# Shaping an antibody against Blautia YqfC

The target is sporulation protein YqfC from Blautia: MEKRLNWKDNLVKAAGIPEDLAYGQPVVTVTGHRRAVIQNYRGILLYTSEKLVLRTSHGIVTVCGKDLQILSYCGDEMEITGWIGDIHLG

The starting binder is an antibody Fv: VH: QVQLVQSGAEVKKPGSSVKVSCKASGYTFTDYMMHWVRQAPGQGLEWMGWIIPAIDIAQYNEKFKGRVTITADKSTSTAYMELSSLRSEDTAVYYCARIHYGTGYWGQGTTVTVSS VL: DIQMTQSPSSLSASVGDRVTITCKASQNIDDYLAWYQQKPGKAPKSLISSGSTLASGVPSRFSGSGSGTDFTLTISSLQPEDFATYFCQQYRKKPYTFGQGTKVEIK

The predicted pose of the binder on its target:
């Protein structure tokens, strides 16, 4: 079996639940420097063109960059665009 | 059932202001952003701005700079759009819309007529 | 601002026809394009996002394609309820601009 395993993969596959939703952990999916999708956050703490700070059940997620824009969001999922320079998982 | 119910039609004189309300129900109001879009008679759609009610942050189309204010009242699940210094070209139907990943819920529209 | 130009401005078609509407952006918008349907006196209805993703409850006869600057909405077999005006919208960069619309009428 070709492996890019993370430690939760086999458990979540057996249950048929998307891995990240089952554990409630924040998920950040980044496409280059221009786009990110952030899931399983609990709230927005700060939003400026240079910084986005999100509360999660597992710490603070901070996105730093330039011209950051929230393109769309629902309760615990958002898409942001702009120039993403740094993502810190607290 | 998601519903957005807007305030009634308005007739206004040039130079005055209008404030349109949009009452949301059927979902958690603070979980989504709310857009405002207008449509002049026989014309296309024009994006005015959006608000994130959870943190009371709004962004605007620069075309309306200084004339539009978008607000939200979390306690009543109601968004507002106020347009000041009205001109005849502001005659339009004004819509609120909750749009996320291709799923859009739109208010019924509020007709604002600006005439002397 | 990013200009969105739709073609054609109007068209006449019969039930069962295949209808193709194009939308061209004045600069690259990746796949940040939505399509809306609007009937007279009604609010717009979302059809497609991200260039090609069908909104919930939209019939599979609707499809979207394209990326970058050139996008197409296709209705594979036109139904009576599909006679309406269709708008594209880019949401890559504020202000989120719309195309001028394409009216699809009964032939």

The site lies mostly on the target's strands. Ile70 to Cys74 form its center, leading into loop residue Gly75. Ile44 and Tyr47 offer hydrophobic surface, while Arg34, Arg35, Glu77 and Glu79 supply charge.

Binder residues are always marked heavy or light, and numbering is sequential along each chain. Every structure and outcome here is a model's prediction, untested by experiment.

## The heavy loops and the central strand

Variant 1 combines heavy Asp31Ser and His100Ile. Heavy Asp31 rests on target Gly75, sharing a backbone hydrogen bond, while heavy His100 covers Ser72 to Cys74 and hydrogen-bonds to Ser72 and the Tyr73 backbone. The pair makes predicted binding much weaker. No reliable pose emerges to explain why, and the starting design remains the current lead.

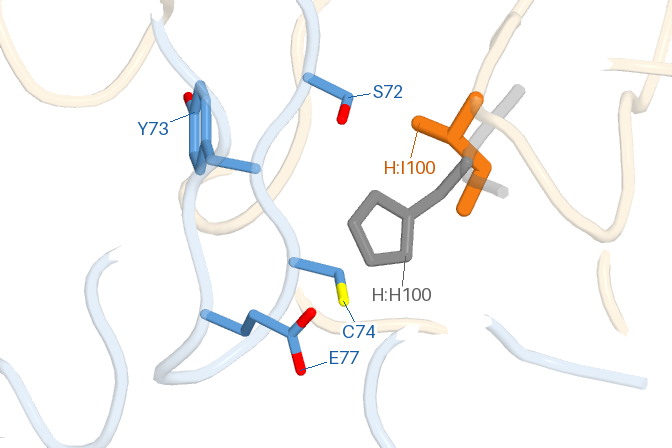
Heavy His100Ile, with the old side chain gray, the new one orange, and target Ser72, Tyr73, Cys74 and Glu77 blue. These views use one predicted model apiece and draw its polar contacts as dashes; the text follows the consensus of the predictions, so the two can differ.

Variant 2 carries heavy His100Tyr, over that same stretch, and heavy Tyr101Arg, replacing a ring that hydrogen-bonds to target Glu77 and touches Glu79. The predicted call: better. Heavy Tyr100 keeps the packing without the histidine's hydrogen bonds, and heavy Arg101 forms a salt bridge with Glu77. Positive charge plausibly suits this acidic patch, though either substitution could contribute. This becomes the current lead.

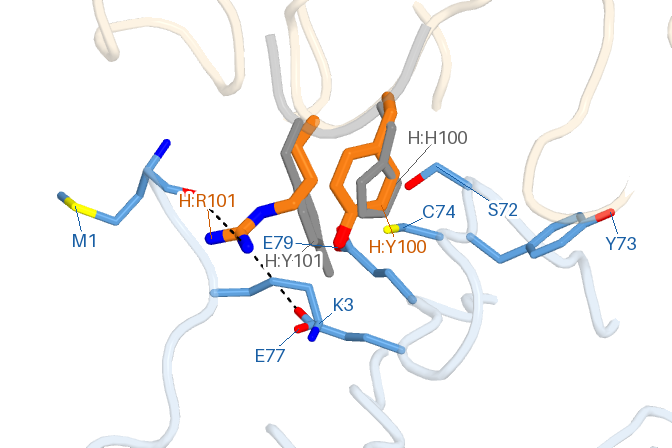
Heavy His100Tyr and Tyr101Arg with target Ser72 to Cys74, Glu77 and Glu79.

Variant 3 makes heavy Asp31Glu, at the Gly75 contact, and heavy Ala54Ser, where alanine grazes target Tyr73. Introducing them leaves predicted affinity about the same, and neither is kept. Heavy Ser54 finds no lasting partner. Heavy Glu31 preserves the Gly75 bond, presumably because it uses only backbone atoms.

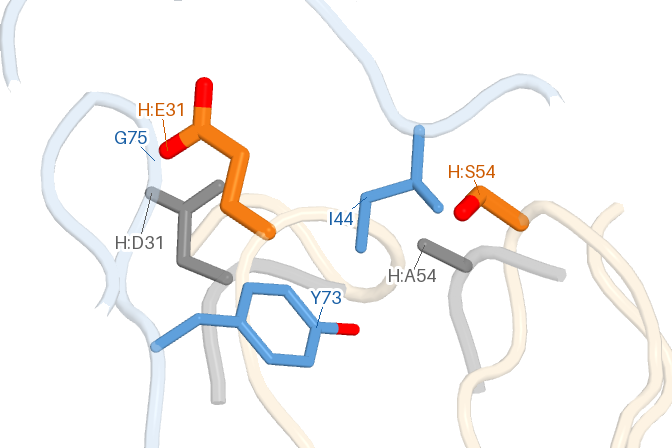
Heavy Asp31Glu and Ala54Ser with target Ile44, Tyr73 and Gly75.

Variant 4 pairs heavy Tyr100Leu, at the ring covering target Ser72 to Cys74, with light Asp30Ser, at a salt bridge to Arg34. Together they make modelled binding weaker. The leucine misses Tyr73, the salt bridge disappears, and heavy Thr30 and Tyr32 lose their backbone bonds to Tyr73. Any of these losses may matter.

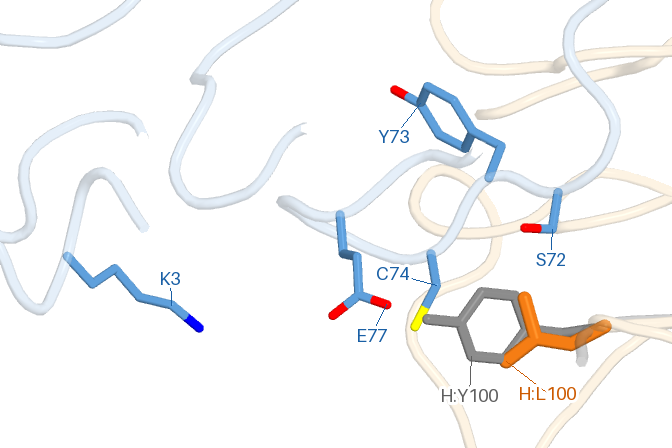
Heavy Tyr100Leu with target Ser72 to Cys74 and Glu77.

## The Tyr47 patch and the charged flank

Variant 5 brings heavy Ile52Thr and Ile57Tyr. Heavy Ile52 lies against target Tyr47 and Tyr73, whereas heavy Ile57 only brushes Tyr47. The computed call: far worse. The complex cannot be placed with confidence, so a poor fit of polar threonine between the rings is only a guess.

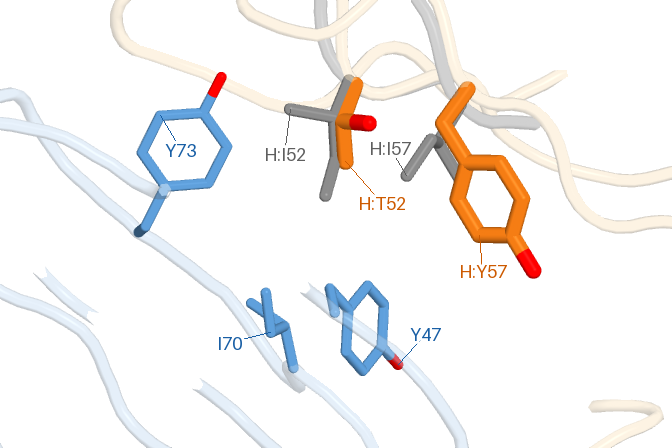
Heavy Ile52Thr and Ile57Tyr, laid onto the earlier pose, with target Tyr47, Ile70 and Tyr73.

Variant 6 repeats heavy Ile57Tyr beside Tyr47 and adds light Arg92Tyr, replacing a positive charge close to target Arg34. Introducing these lowers predicted affinity. Yet heavy Tyr57 packs against Tyr47, light Tyr92 touches and hydrogen-bonds to Arg34, and light Asp31 gains a salt bridge with Arg35. The contacts do not explain the decline.

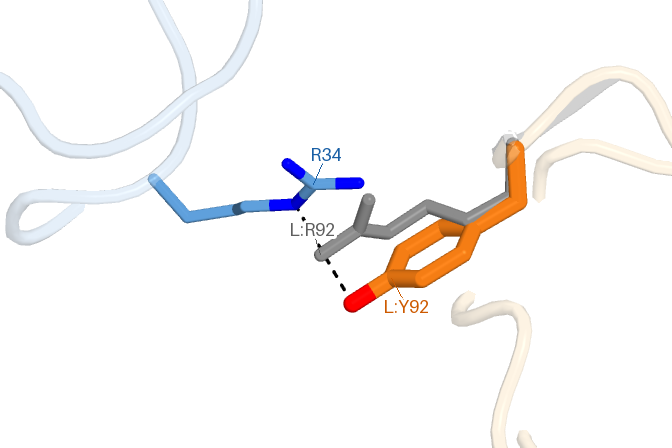
Light Arg92Tyr beside target Arg34, with the old binder laid onto the new pose.

Variant 7 joins heavy Arg101Met, at the Glu77 salt bridge, to light Tyr32Ser, at a ring resting on target Leu71 and Thr81. They make expected binding much weaker. Both new residues merely skim the target, suggesting a cost from lost charge pairing, lost packing or both.

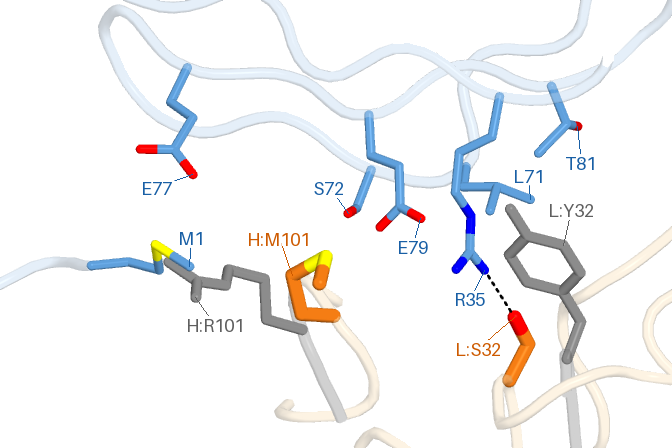
Heavy Arg101Met and light Tyr32Ser with target Leu71, Ser72, Glu77, Glu79 and Thr81.

## Along the strand from Cys74 to Gln69

Variant 8 carries heavy Tyr32Leu and Tyr100Glu. Heavy Tyr32 touches target Cys74 and bonds through its backbone to Tyr73, while heavy Tyr100 spans Ser72 to Cys74. The predicted call: far worse. There is no dependable pose, but removing two rings and placing an acid near Glu77 is plausibly unfavorable.

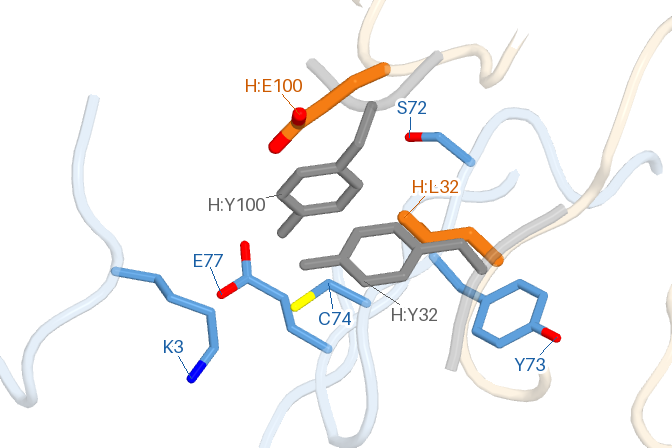
Heavy Tyr32Leu and Tyr100Glu, laid onto the earlier pose, with target Ser72 to Cys74 and Glu77.

Variant 9 makes heavy Tyr32Phe, at that Cys74 contact, and heavy Trp50Ser, removing a ring that lies on target Tyr47. Introducing both roughly maintains computed affinity, and the current lead stands. Phenylalanine keeps the old contacts and adds target Glu2, while serine loses Tyr47. New contacts from heavy Met33 to Ile70 and light Tyr96 to Leu71 may compensate.

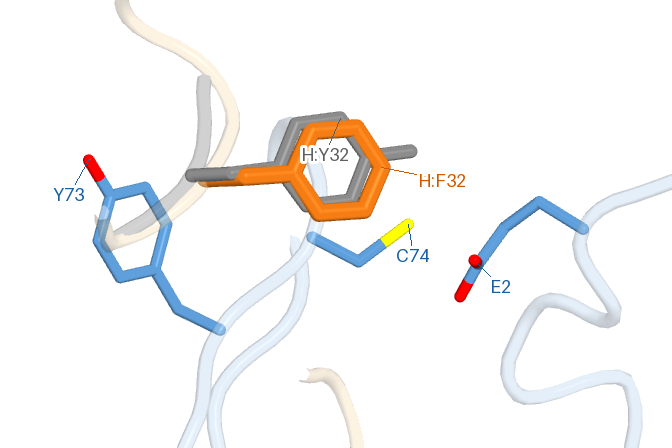
Heavy Tyr32Phe with target Glu2, Tyr73 and Cys74.

Variant 10 combines heavy Ile52Leu, against target Tyr47 and Tyr73, with light Lys94Tyr, where lysine scarcely reaches Gln69. The pair makes predicted binding stronger and is carried forward. Heavy Leu52 retains only Tyr73. Light Tyr94 lies on Leu71 and hydrogen-bonds to the backbone of Ile70 and Leu71, and light Tyr96 also bonds to the Leu71 backbone. Satisfying these exposed polar groups may outweigh the bonds to Tyr73 lost by heavy Thr30 and Tyr32.

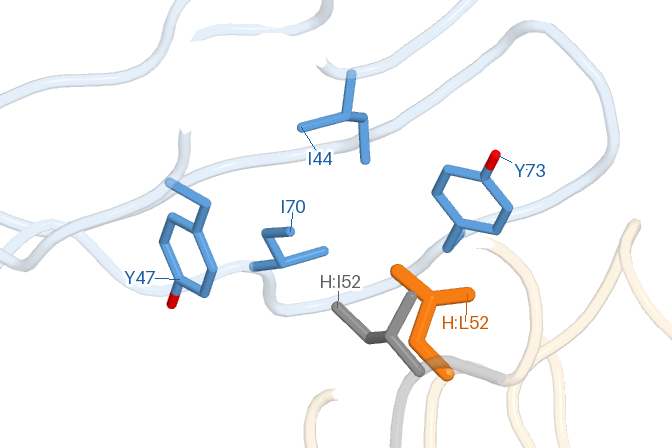
Heavy Ile52Leu with target Ile44, Tyr47, Ile70 and Tyr73.

Variant 11 has heavy Tyr32Phe, at target Cys74, and light Tyr94Val, at the new bonds to Ile70 and Leu71. The modelled call: far worse. Phenylalanine again touches Glu2 and Cys74, but valine reaches only Gln69. Since the phenylalanine appears tolerated in variant 9, losing light Tyr94 is the likelier cause.

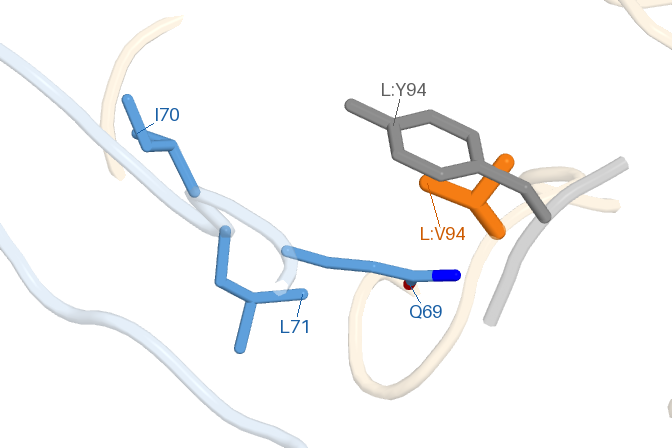
Light Tyr94Val with target Gln69, Ile70 and Leu71.

## The acidic patch and its neighboring strand

Variant 12 carries heavy Asp31Thr, at target Gly75, and heavy Arg101His. In the current lead, this arginine touches Ser72 and pairs with Glu79. Introducing the two sharply lowers predicted affinity. Threonine preserves the Gly75 contacts, whereas the shorter, mostly neutral histidine hardly reaches Ser72 or either glutamate, which points to the missing salt bridge.

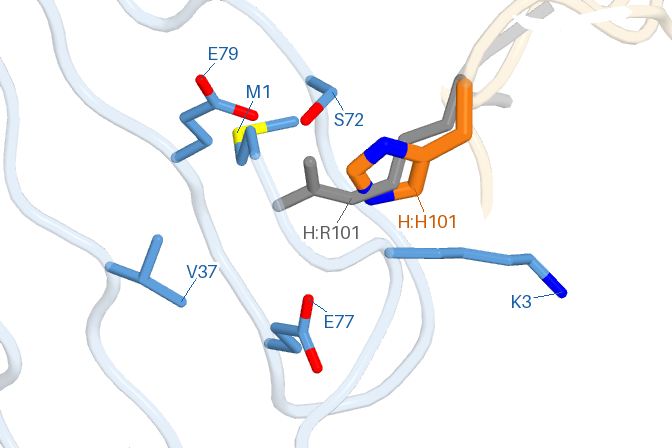
Heavy Arg101His with target Ser72, Glu77 and Glu79.

Variant 13 restores two starting residues through heavy Tyr100His and light Tyr94Lys. Heavy Tyr100 covers target Ser72 to Cys74 and now hydrogen-bonds to Glu77, while light Tyr94 holds Ile70 and Leu71. These substitutions make computed binding much weaker. The pose shifts, histidine misses Tyr73 and Glu77, and lysine only grazes Gln69. The strand probably loses its anchoring at both ends.

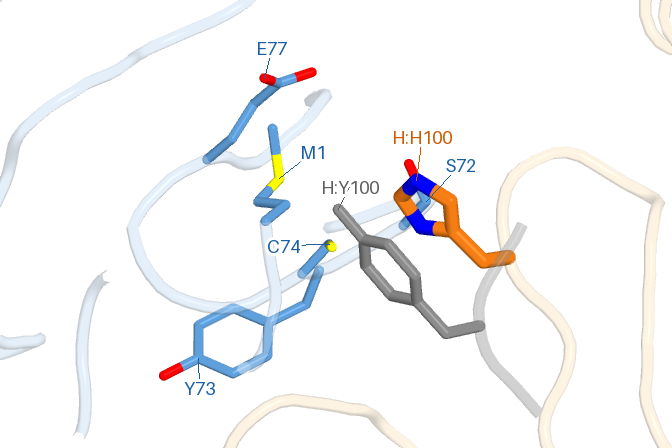
Heavy Tyr100His with target Ser72 to Cys74 and Glu77.

Variant 14 pairs heavy Leu52Phe, at target Tyr73, with light Tyr94Met, at Ile70 and Leu71. The predicted call: far worse. No trustworthy pose results. Phenylalanine may crowd its site and methionine lacks a hydroxyl, but their effects cannot be separated.

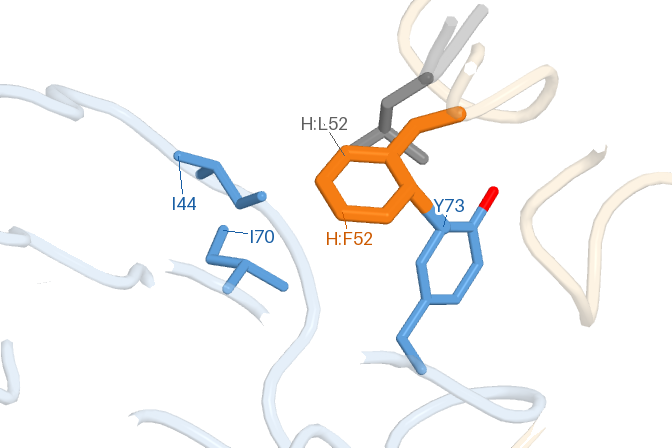
Heavy Leu52Phe with target Ile44, Ile70 and Tyr73.

Variant 15 makes heavy Asp31Leu, at target Gly75, and heavy Tyr100Leu, at Ser72 to Cys74 and Glu77. Introducing them greatly lowers expected affinity. In a shifted pose, heavy Leu31 adds contacts with target Ile17, Pro18 and Leu21, but heavy Leu100 keeps only Cys74 and heavy Arg101 loses its Glu79 salt bridge. Peripheral hydrophobic contact apparently cannot replace these central interactions.

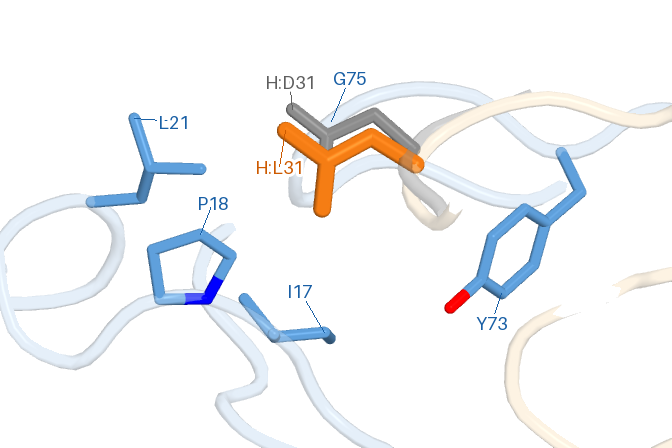
Heavy Asp31Leu near target Ile17, Pro18, Leu21 and Gly75, with the old binder laid onto the new pose.

## The edges of the site

Variant 16 combines heavy Ile57Met, against target Tyr47, with light Lys93Phe, where lysine just brushes Leu71. They make modelled binding much weaker. Methionine keeps Tyr47 and phenylalanine finds no steady partner, while neighboring light Tyr94 loses its hold on Leu71. A disturbed light-chain loop is one possible explanation.

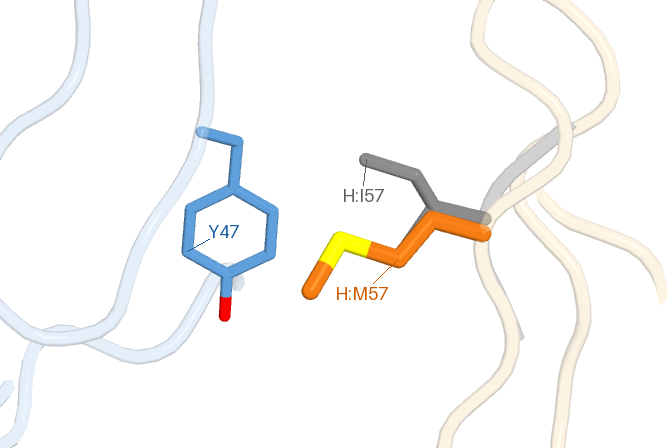
Heavy Ile57Met with target Tyr47.

Variant 17 joins heavy Ala54Val to light Arg92Tyr. The alanine grazes target Tyr73, and the arginine now only skims Leu71 and Thr81. The computed call: better, giving a new current lead. Heavy Val54 packs against Tyr73, and light Tyr92 lies on Arg35, hydrogen-bonding to it through its own backbone. Filling loose contacts probably helps, but light Arg92Tyr also appears in the less favorable variant 6, so it cannot take the credit alone.

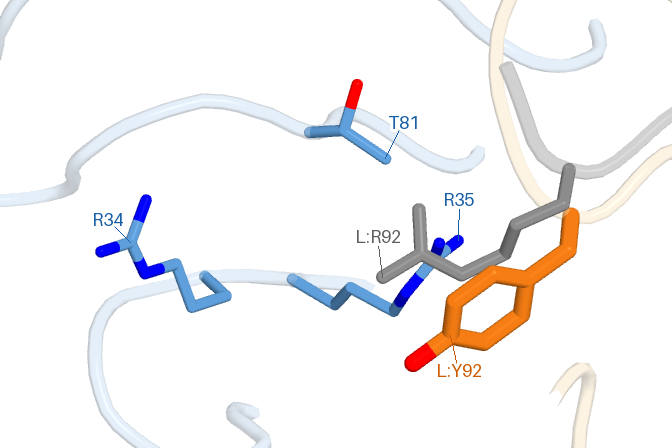
Light Arg92Tyr with target Arg34, Arg35 and Thr81.

## The whole interface

Variant 17 is the best design overall, predicted to bind far better than the start. It carries heavy Ile52Leu, Ala54Val, His100Tyr and Tyr101Arg, with light Arg92Tyr and Lys94Tyr.

Its sequence is: VH: QVQLVQSGAEVKKPGSSVKVSCKASGYTFTDYMMHWVRQAPGQGLEWMGWILPVIDIAQYNEKFKGRVTITADKSTSTAYMELSSLRSEDTAVYYCARIYRGTGYWGQGTTVTVSS VL: DIQMTQSPSSLSASVGDRVTITCKASQNIDDYLAWYQQKPGKAPKSLISSGSTLASGVPSRFSGSGSGTDFTLTISSLQPEDFATYFCQQYYKYPYTFGQGTKVEIK

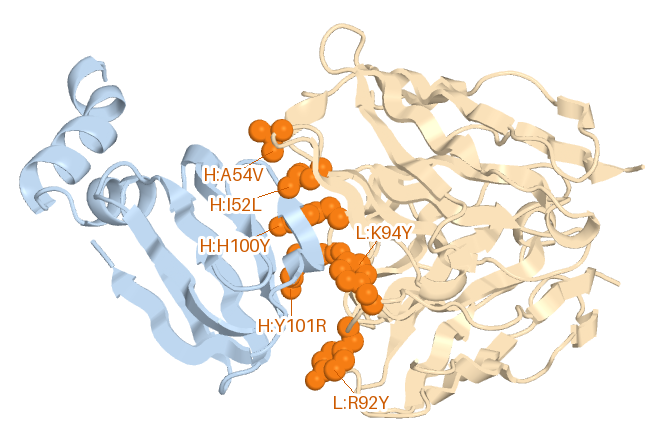
The final complex, with the target pale blue, the binder pale orange, and side chains that differ from the start as orange spheres.

The predictions favor a binder that holds both ends of the target's central strand: tyrosine at light 94 to bond with the Ile70 and Leu71 backbone, and tyrosine at heavy 100 to cover Ser72 to Cys74. Alongside, they favor a long, positive arginine at heavy 101 facing Glu77 and Glu79, and aromatic rings at heavy 32 and light 32. Modest aliphatic side chains at heavy 52 and 54 suit Tyr73, and tyrosine at light 92 can lie against Arg35. Heavy 31 bonds to Gly75 through its backbone and appears to accept either acidic residue.

Because substitutions come in pairs, these individual preferences remain inferences. The predictions argue against shrinking the anchoring tyrosines, removing the charge at heavy 101, or trading central contacts for peripheral ones. They also favor keeping heavy Ile57 against Tyr47 and leaving the loop around light Tyr94 free to hold Leu71.